Client: The target is Gp37 from Nocardioides, or possibly one domain of it.

Target sequence: MTTANRTGLTHPDESPWMTLQQAAVYIATSVKTVRRLIAAGDLPAFVCGKRGLRVRRADLDELMRPV

Starting antibody Fv: VH: QVQLVQSGAEVKKPGSSVKVSCKASGGTSKYYSIGWVRQAPGQGLEWVGSVVVNFGTTNYARKFQGRVTITADKSSNIAYMELTSLRFEDTAVYYCARGVVVRAIPSDYPIPAIVHVWGQGTTVTVSS VL: QSALTQPPSASGSPGQSVTISCTGTYNDTENFKFVSWYQQHAGKVPKLMIFEDSQRPSGVPDRFSGSKSGNTASLTVSGLQAEDEADYYCSSYSFSLRILVFGGGTKLTVL

In silico complex, binder last:
């Protein structure tokens, strides 16, 4: 199901899930650092079917919250 | 680094219960699980179950359902495994292990996928 | 009653490479996920060597490598050393059982 945005351009439903690569880009770090955050328990990880690990954008936003 | 220290060895009679503790130290993680794996003498590793410490959600191998209870006290960083109605074949070393929390979507249940820090093991001997 | 199948033993001479296999059941390919490998020396606790099929934890030498193709995972130990003599266990997550399952273990002997 495609939803239009406010500029009139149609975009597929935005997924709340990011690959580890997408997460690394999103928080301006490396995939290795994202894996370290998951391993430390600071970032929850998810899986869907046979696909690799995913993280939620909201959890990344929480990590980036100013102290 | 995270260390897991378990309670001492136990000798129990058939039909009784045992409760093994596992204290985590050195960790600051917000999301982790404690899993329990046993190893009978001369045999391989066998999953017992786990608890996600933040949420108290548990996962038990079917063979132990009804006899095992795994709990965690987040304030003390101690997890427990209690096994009841002990049998001779329950004689084993019981390890606790800290795992990464992975959750399945869309059904949203915990997956004990990666186990990386192990306690020293607790020998439980069931004998008459 | 499917489990992960490993050969009971493997051997190699110092400096050689040895590959240990881990096979899930063919009827249950969805249950062969997140393969890990553990090393256990006699009388010691297991140590994680490989996770997520092929990832090496910090501190594990790069002569240990993991791979997975279809329903079979492999641990390869290259440049064998005497201290590699140990039992090796694979594990995977079973979606149908919702638990980790382990292989029966492989005793690696360094000749």
């Amino acid at each position: 199901m495609t939803t239009a945005n406010r500029t009139g351009l149609t975009h597929p439903d935005e997924s709340p899930w990011m690959t580890l690569q997408q997460a690394a880009v999103y928080i301006a770090t490396s995939v290795k650092t994202v894996r370290r955050l998951i391993a430390a328990g600071d970032l929850p990880a998810f899986v869907c079917g046979k696909r690799g690990l995913r993280v939620r954008r909201a959890d990344l936003d929480e990590l980036m919250r100013p102290v | 680094q995270v260390q897991l220290v378990q309670s001492g060895a136990e000798v129990k009679k058939p039909g009784s219960s045992v409760k093994v503790s596992c204290k985590a130290s050195g960790g600051t993680s917000k999301y982790y699980s404690i899993g329990w794996v046993r190893q009978a003498p001369g045999q391989g590793l066998e999953w017992v179950g786990s608890v996600v410490v933040n949420f108290g959600t548990t996962n038990y191998a079917r063979k132990f359902q009804g006899r095992v209870t795994i709990t965690a006290d987040k304030s003390s960083n101690i997890a427990y495994m209690e096994l009841t109605s002990l049998r001779f074949e329950d004689t084993a070393v019981y390890y606790c292990a800290r795992g990464v929390v992975v959750r399945a979507i869309p059904s949203d249940y915990p997956i004990p996928a990666i186990v990386h820090v192990w306690g020293q093991g607790t020998t439980v001997t069931v004998s008459s | 009653q499917s489990a992960l199948t490993q050969p009971p033993s493997a051997s190699g001479s110092p400096g050689q490479s040895v590959t240990i296999s881990c096979t899930g059941t063919y009827n249950d390919t969805e249950n062969f996920k997140f393969v890990s490998w553990y090393q256990q020396h006699a009388g010691k606790v297991p140590k994680l060597m490989i996770f997520e099929d092929s990832q090496r934890p910090s501190g594990v030498p790069d002569r240990f490598s993991g791979s997975k193709s279809g329903n079979t995972a492999s641990l390869t130990v290259s440049g064998l050393q005497a201290e590699d003599e140990a039992d090796y266990y694979c594990s995977s997550y079973s979606f149908s059982l919702r638990i980790l399952v382990f292989g029966g273990g492989t005793k690696l002997t360094v000749l």

Consultant: Every structure here, and every gain, loss or tie in binding, is computed rather than measured.

Client: Numbering sequentially along the heavy (H:) and light (L:) chains, what do H:Ser29 to Gly and L:Lys33 to Gln do?

Consultant: They are predicted to boost binding, and this design becomes the parent. In CDR-H1, serine rests against target Gly41, while glycine only grazes Ala40 to Asp42. In CDR-L1, glutamine stays against target Lys50 but loses lysine's hydrogen bond to its backbone. L:Phe51 gains contact with target Arg35, and L:Glu30 packs less against Lys50. Removing a positive charge beside Lys50 may help, though neither replacement is tested alone.

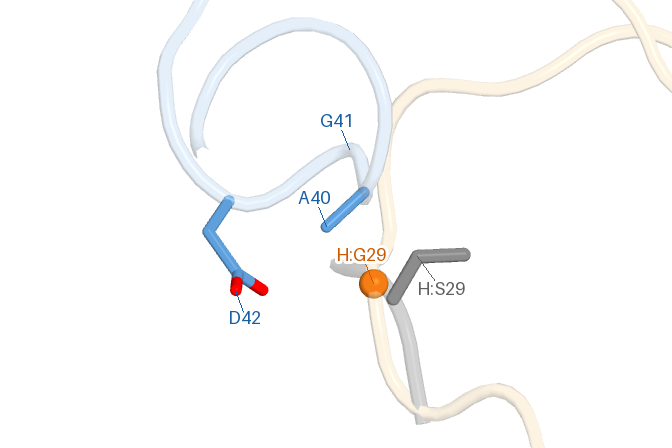
H:Ser29 to Gly beside target Ala40, Gly41 and Asp42, with the old side chain gray, the new orange and target residues blue. Throughout, dashed lines are the polar contacts of just the one model drawn; a bond that most other predictions lack is treated as absent in the text.

Client: What about H:Val102 to Ile?

Consultant: This single replacement is predicted to boost binding and is carried forward. The CDR-H3 residue keeps target Ala45, Phe46 and Leu53 but gives up Val47. L:Phe95 now reaches target Lys50 as L:Gln33 leaves it, and H:Val100 loses target Ala39. The slightly larger side chain may fill this hydrophobic patch better.

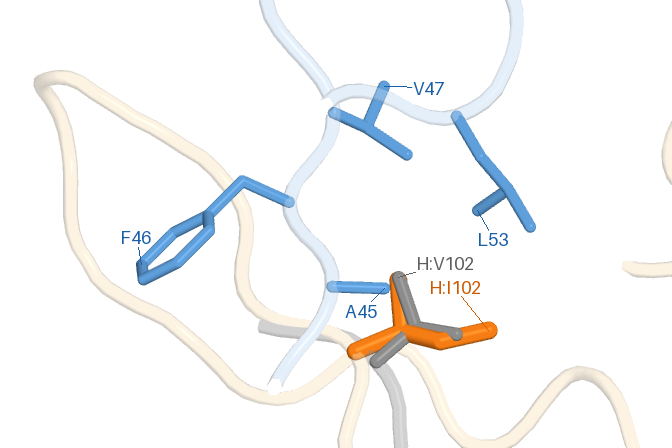
H:Val102 to Ile with target Ala45, Phe46, Val47 and Leu53.

Client: And H:Val100 to Asp, H:Ile102 to Leu and L:Phe95 to Tyr?

Consultant: These are predicted to diminish binding sharply, and no reliable complex emerges. In the parent, H:Val100 meets target Ile38, H:Ile102 covers the hydrophobic patch, and L:Phe95 lies against target Val47 and Lys50. Burying a charge beside Ile38 is a plausible cost, but the other replacements could contribute.

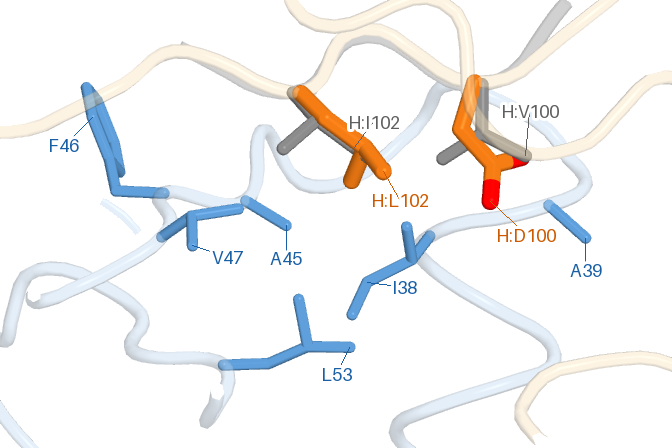
H:Ile102 to Leu and H:Val100 to Asp near target Ile38, Ala39, Ala45, Phe46, Val47 and Leu53.

Client: How do H:Val53 to Pro, H:Arg103 to Gln and L:Thr29 to Asp fare?

Consultant: Predicted binding is about unchanged, so the parent stays. Like arginine, H:Gln103 touches target Phe46 and forms backbone hydrogen bonds with Ala45 and Val47, which need no particular side chain. The other two positions stay clear of the target. New contacts from H:Gly29 to target Ala40 and H:His116 to Ala39 bring no evident net benefit.

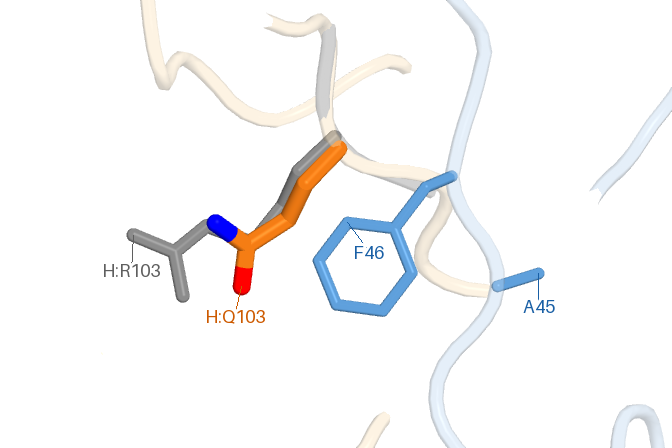
H:Arg103 to Gln beside target Ala45 and Phe46.

Client: Suppose we take H:Gly29 to Ser, H:Arg103 to Met and H:His116 to Tyr?

Consultant: That is predicted to diminish binding. Methionine preserves arginine's contacts, and tyrosine skims target Ala39 as histidine does. Serine touches target Gly41 and bonds to the Ala40 backbone, but H:Arg98 loses its hydrogen bonds to the Ala39 and Ala40 backbones. That may be a poor trade at the end of this target helix.

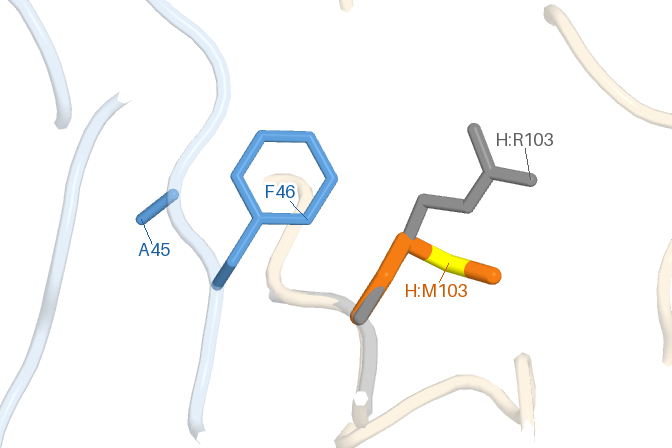
H:Arg103 to Met beside target Ala45 and Phe46.

Client: What happens with H:Thr28 to Lys, H:Tyr31 to Gln and H:Ile105 to Tyr?

Consultant: The combination is predicted to diminish binding. H:Lys28 loses threonine's faint touch on target Ala40. H:Gln31 gives up tyrosine's backbone bond to target Gly41 and its packing against Pro44, while H:Lys30 and H:Arg98 also lose hydrogen bonds. H:Tyr105 keeps target Trp17 and the Val47 backbone bond but leaves Phe46 and Cys48. Both areas appear to loosen, although H:Val100 regains target Ala39.

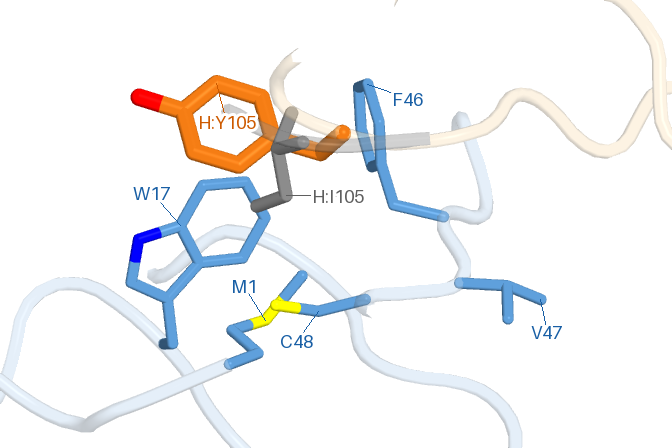
H:Ile105 to Tyr with target Met1, Trp17, Phe46, Val47 and Cys48.

Client: And H:Arg103 to Gln, H:Val115 to Ile and H:His116 to Val?

Consultant: Together they are predicted to boost binding, giving a new parent. The contacts do not explain it: glutamine keeps arginine's interactions, H:115 remains off the target, and H:116 stops brushing target Ala39. Glutamine does remove a charge that lies near target Arg56 in the starting design, but it also features in the earlier tie. Better support for CDR-H3 is another possibility.

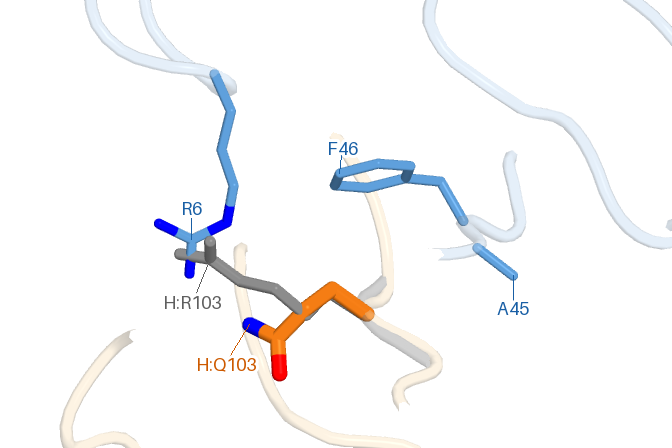
H:Arg103 to Gln near target Arg6, Ala45 and Phe46.

Client: What comes of H:Ser33 to Ala and L:Phe34 to Leu?

Consultant: They are predicted to diminish binding greatly. H:33 does not engage the target either way. L:Phe34 spans target Val47 and Leu53, whereas leucine reaches only Leu53. H:Ile102 shifts toward Val47, H:Ile111 leaves it, and H:Val101 loses its backbone bond to target Ala45. The ring may help seat CDR-H3.

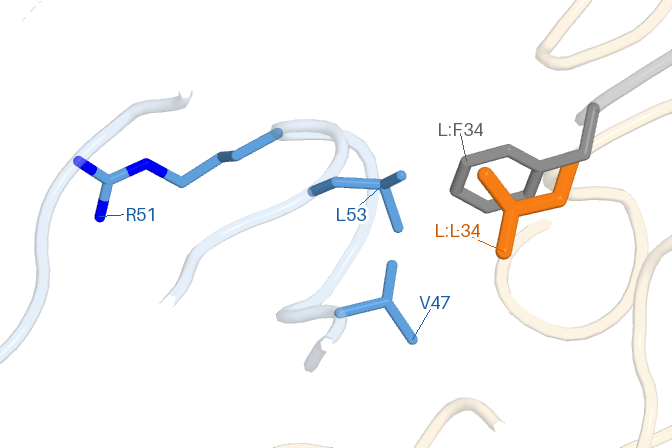
L:Phe34 to Leu with target Val47, Arg51 and Leu53.

Client: How about H:Gly29 to Phe with L:Phe95 to Leu?

Consultant: This pair is predicted to diminish binding severely, with no dependable placement on the target. A bulky ring may crowd the target's Ala40 to Asp42 turn, and leucine may not replace phenylalanine against Val47 and Lys50. Either could be responsible.

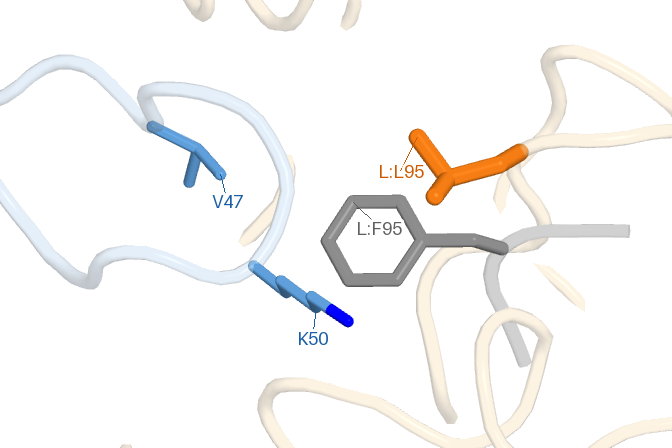
L:Phe95 to Leu beside target Val47 and Lys50.

Client: And H:Asp108 to Gly, L:Thr29 to Asp and L:Phe34 to Leu?

Consultant: This design is predicted to diminish binding. Leucine again loses target Val47, as does H:Ile111, although H:Ile102 and H:Ile105 move against it. H:108 remains away from the target. L:Asp29 only brushes target Lys50, while L:Glu30 loses its salt bridge there, so the added acid seems a poor substitute.

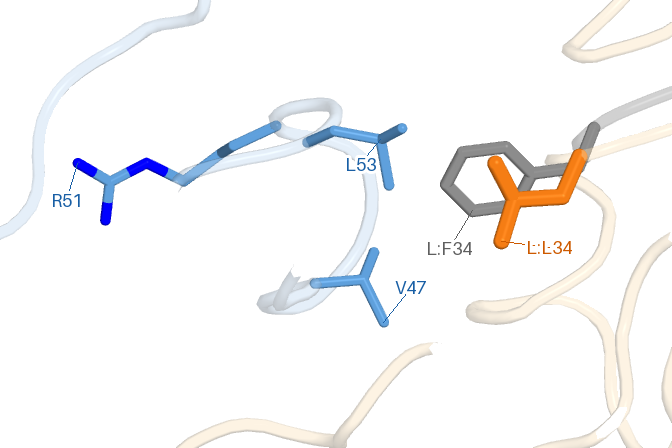
L:Phe34 to Leu near target Val47, Arg51 and Leu53.

Client: Where do H:Ala104 to Val, H:Ile105 to Ser and L:Phe51 to Asn leave us?

Consultant: They are predicted to diminish binding. Valine meets target Val47 more fully than alanine, but serine loses Trp17 and Phe46, keeping Cys48 and the Val47 backbone bond. The framework asparagine drops a faint contact with target Arg35. Since tyrosine at H:105 also sheds contacts, isoleucine's shape probably suits that hydrophobic spot.

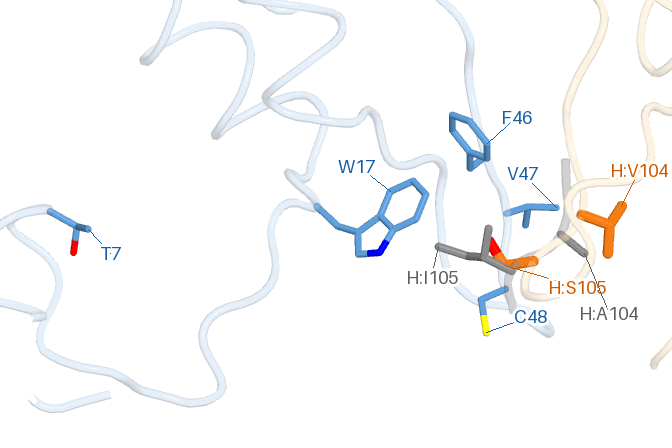
H:Ile105 to Ser and H:Ala104 to Val near target Thr7, Trp17, Phe46, Val47 and Cys48.

Client: What of H:Gly29 to Asn and L:Phe95 to Met?

Consultant: They are predicted to diminish binding markedly. The antibody shifts on the target, with asparagine off the Gly41 turn and methionine off Val47 and Lys50. A flexible chain may lack the ring's flat packing surface, though H:29 changes too.

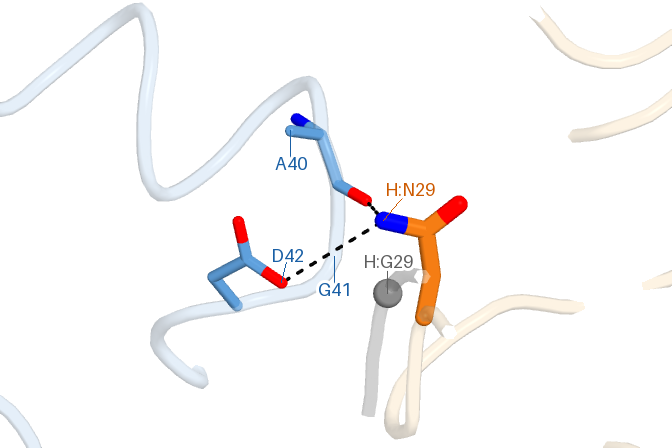
H:Gly29 to Asn beside target Ala40, Gly41 and Asp42.

Client: And H:Pro112 to Leu alone?

Consultant: It is predicted to diminish binding greatly, although neither residue has a lasting target contact. Neighboring H:Ile111 loses target Val47, H:Val101 its backbone bond to Ala45, and L:Glu30 its salt bridge with Lys50. Proline restricts the backbone, so it probably holds the long CDR-H3 in shape.

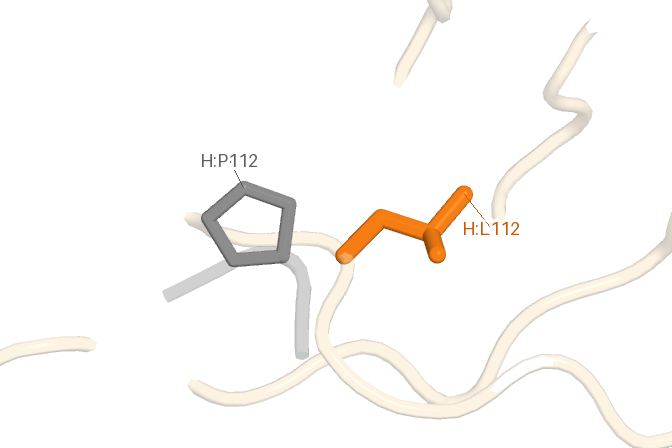
H:Pro112 to Leu, with no target residue near enough to show.

Client: What about H:Thr57 to Ile, L:Thr29 to Asp and L:Phe34 to Leu?

Consultant: These are predicted to diminish binding steeply. The first two positions stay off the target. Leucine again keeps target Leu53 without Val47, and both L:Glu30's salt bridge and L:Phe95's contact with Lys50 disappear. Every design with L:Leu34 falls behind, which implicates it, though it never appears alone.

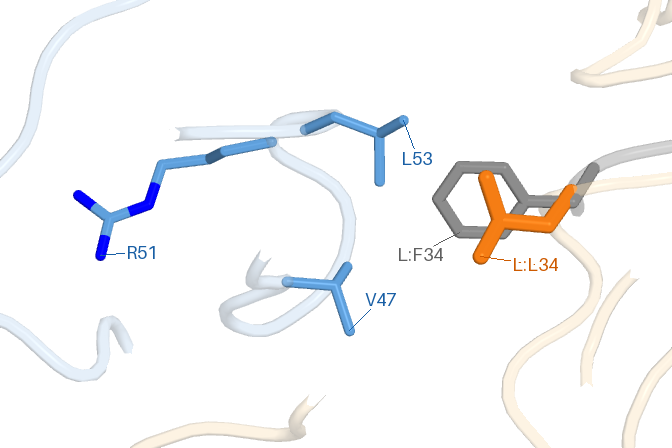
L:Phe34 to Leu alongside target Val47, Arg51 and Leu53.

Client: How do H:Arg98 to Gln, H:Ile105 to Arg and L:Phe34 to Thr compare?

Consultant: They are predicted to diminish binding drastically, leaving no trustworthy structure. Likely liabilities are a shorter reach to the target's Ala40 backbone, a charge beside Trp17 and Phe46, and a missing ring over Val47 and Leu53. Their shares cannot be separated.

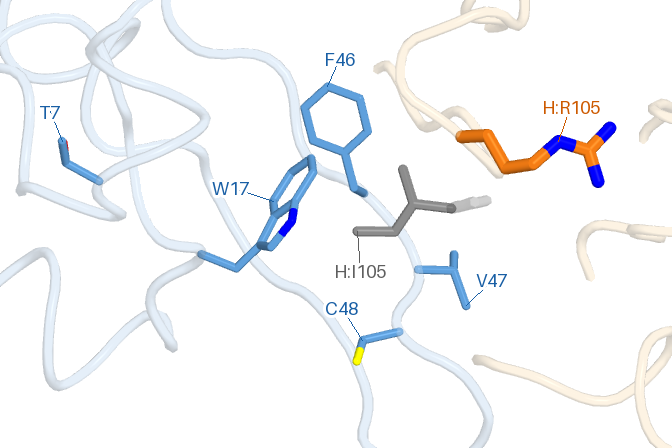
H:Ile105 to Arg near target Thr7, Trp17, Phe46, Val47 and Cys48.

Client: And H:Phe55 to Tyr?

Consultant: Predicted binding is essentially level, and the parent is kept. In CDR-H2, phenylalanine grazes target Arg56, and tyrosine also brushes Pro44 and Phe46. This peripheral position seems to tolerate a hydroxyl without profiting from it.

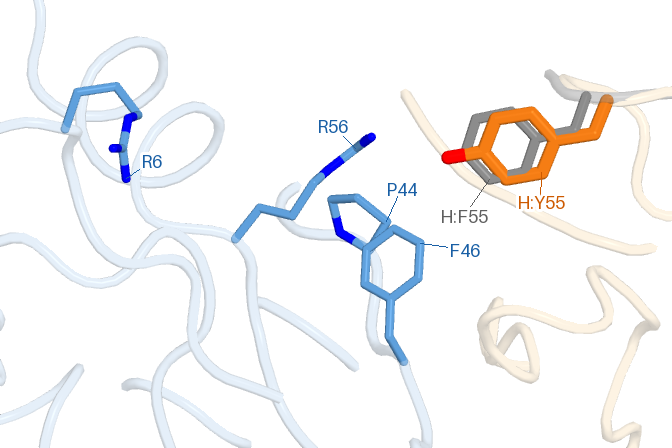
H:Phe55 to Tyr near target Arg6, Pro44, Phe46 and Arg56.

Client: What do H:Gln103 to Tyr and L:Glu52 to Arg do?

Consultant: They are predicted to diminish binding heavily, and no convincing complex forms. L:Glu52 in CDR-L2 makes a salt bridge with target Arg35 and touches Leu53, so arginine would turn attraction into repulsion. Tyrosine might also crowd the backbone pairing beside target Phe46.

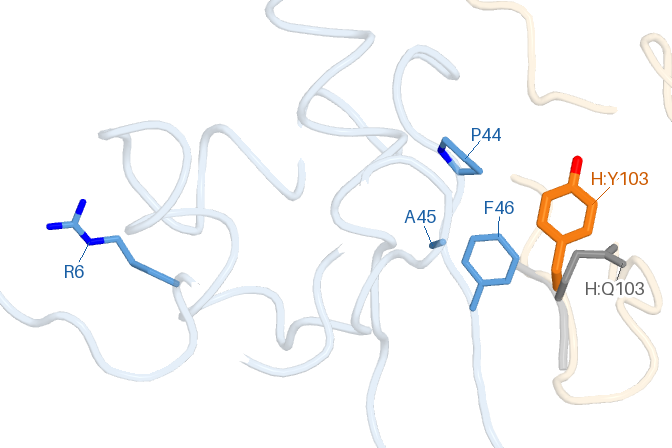
H:Gln103 to Tyr near target Arg6, Pro44, Ala45 and Phe46.

Client: And H:Ala104 to Lys with H:Asp108 to Asn?

Consultant: The pair is predicted to diminish binding. Lysine reaches target Gly49, whereas alanine skims Val47, and H:Ile102 loses Ala45. H:108 still has no firm contact. Both replacements make the loop more positive, which may sit badly near the target's Lys50 and Arg51.

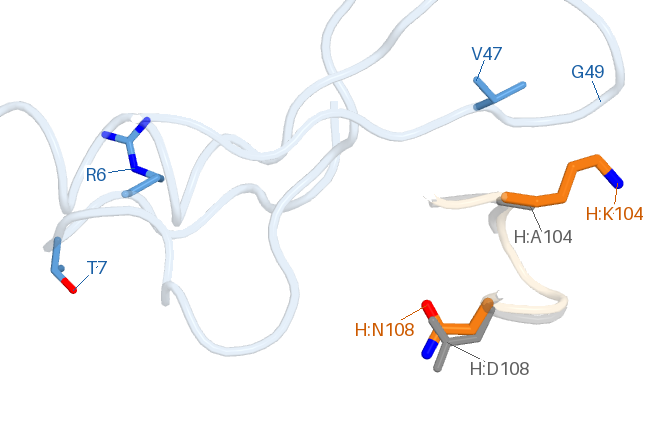
H:Ala104 to Lys and H:Asp108 to Asn near target Arg6, Thr7, Val47 and Gly49.

Client: Which design comes out best overall?

Consultant: The one carrying H:Ser29 to Gly, H:Val102 to Ile, H:Arg103 to Gln, H:Val115 to Ile, H:His116 to Val and L:Lys33 to Gln. It is predicted to bind far better than the start, with moderate confidence in the interface.

Its sequence is: VH: QVQLVQSGAEVKKPGSSVKVSCKASGGTGKYYSIGWVRQAPGQGLEWVGSVVVNFGTTNYARKFQGRVTITADKSSNIAYMELTSLRFEDTAVYYCARGVVIQAIPSDYPIPAIIVVWGQGTTVTVSS VL: QSALTQPPSASGSPGQSVTISCTGTYNDTENFQFVSWYQQHAGKVPKLMIFEDSQRPSGVPDRFSGSKSGNTASLTVSGLQAEDEADYYCSSYSFSLRILVFGGGTKLTVL

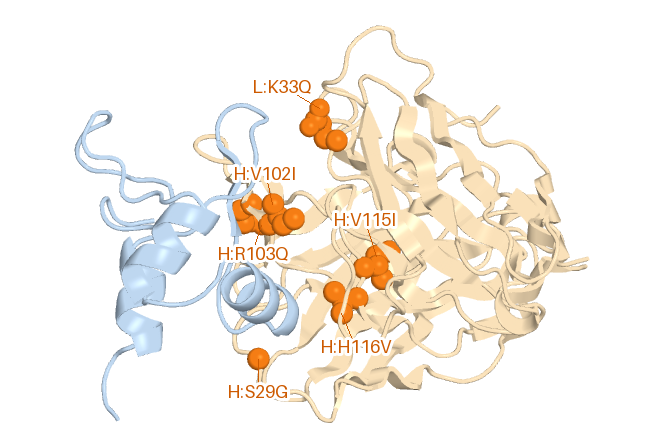
The whole final complex, with the target pale blue, the binder pale orange and side chains differing from the start as orange spheres.

Client: What does this target want from a binder?

Consultant: The predictions favor a CDR-H3 that pairs with the target's Ala45 to Val47 strand through the backbones of H:101, H:103 and H:105, apparently braced by H:Pro112. Around it they favor branched hydrophobic side chains: H:Val100 against target Ile38, H:Ile102 against Ala45 and Leu53, H:Ile105 against Trp17, Phe46 and Cys48, and H:Ile111 against Val47. The rings of L:Phe34 and L:Phe95 complete the cover of Val47.

At the edges, they favor the acids L:Glu30 and L:Glu52 opposite target Lys50 and Arg35, H:Arg98 reaching the Ala40 backbone, H:Tyr31 along Gly41 to Pro44, and glycine at H:29. H:55 and H:103 allow some variation.

They argue against losing H:Pro112 and, less directly because those replacements come in groups, against shrinking the light-chain rings, enlarging H:29, putting charges in the hydrophobic patch or adding positive charge near the target's basic residues.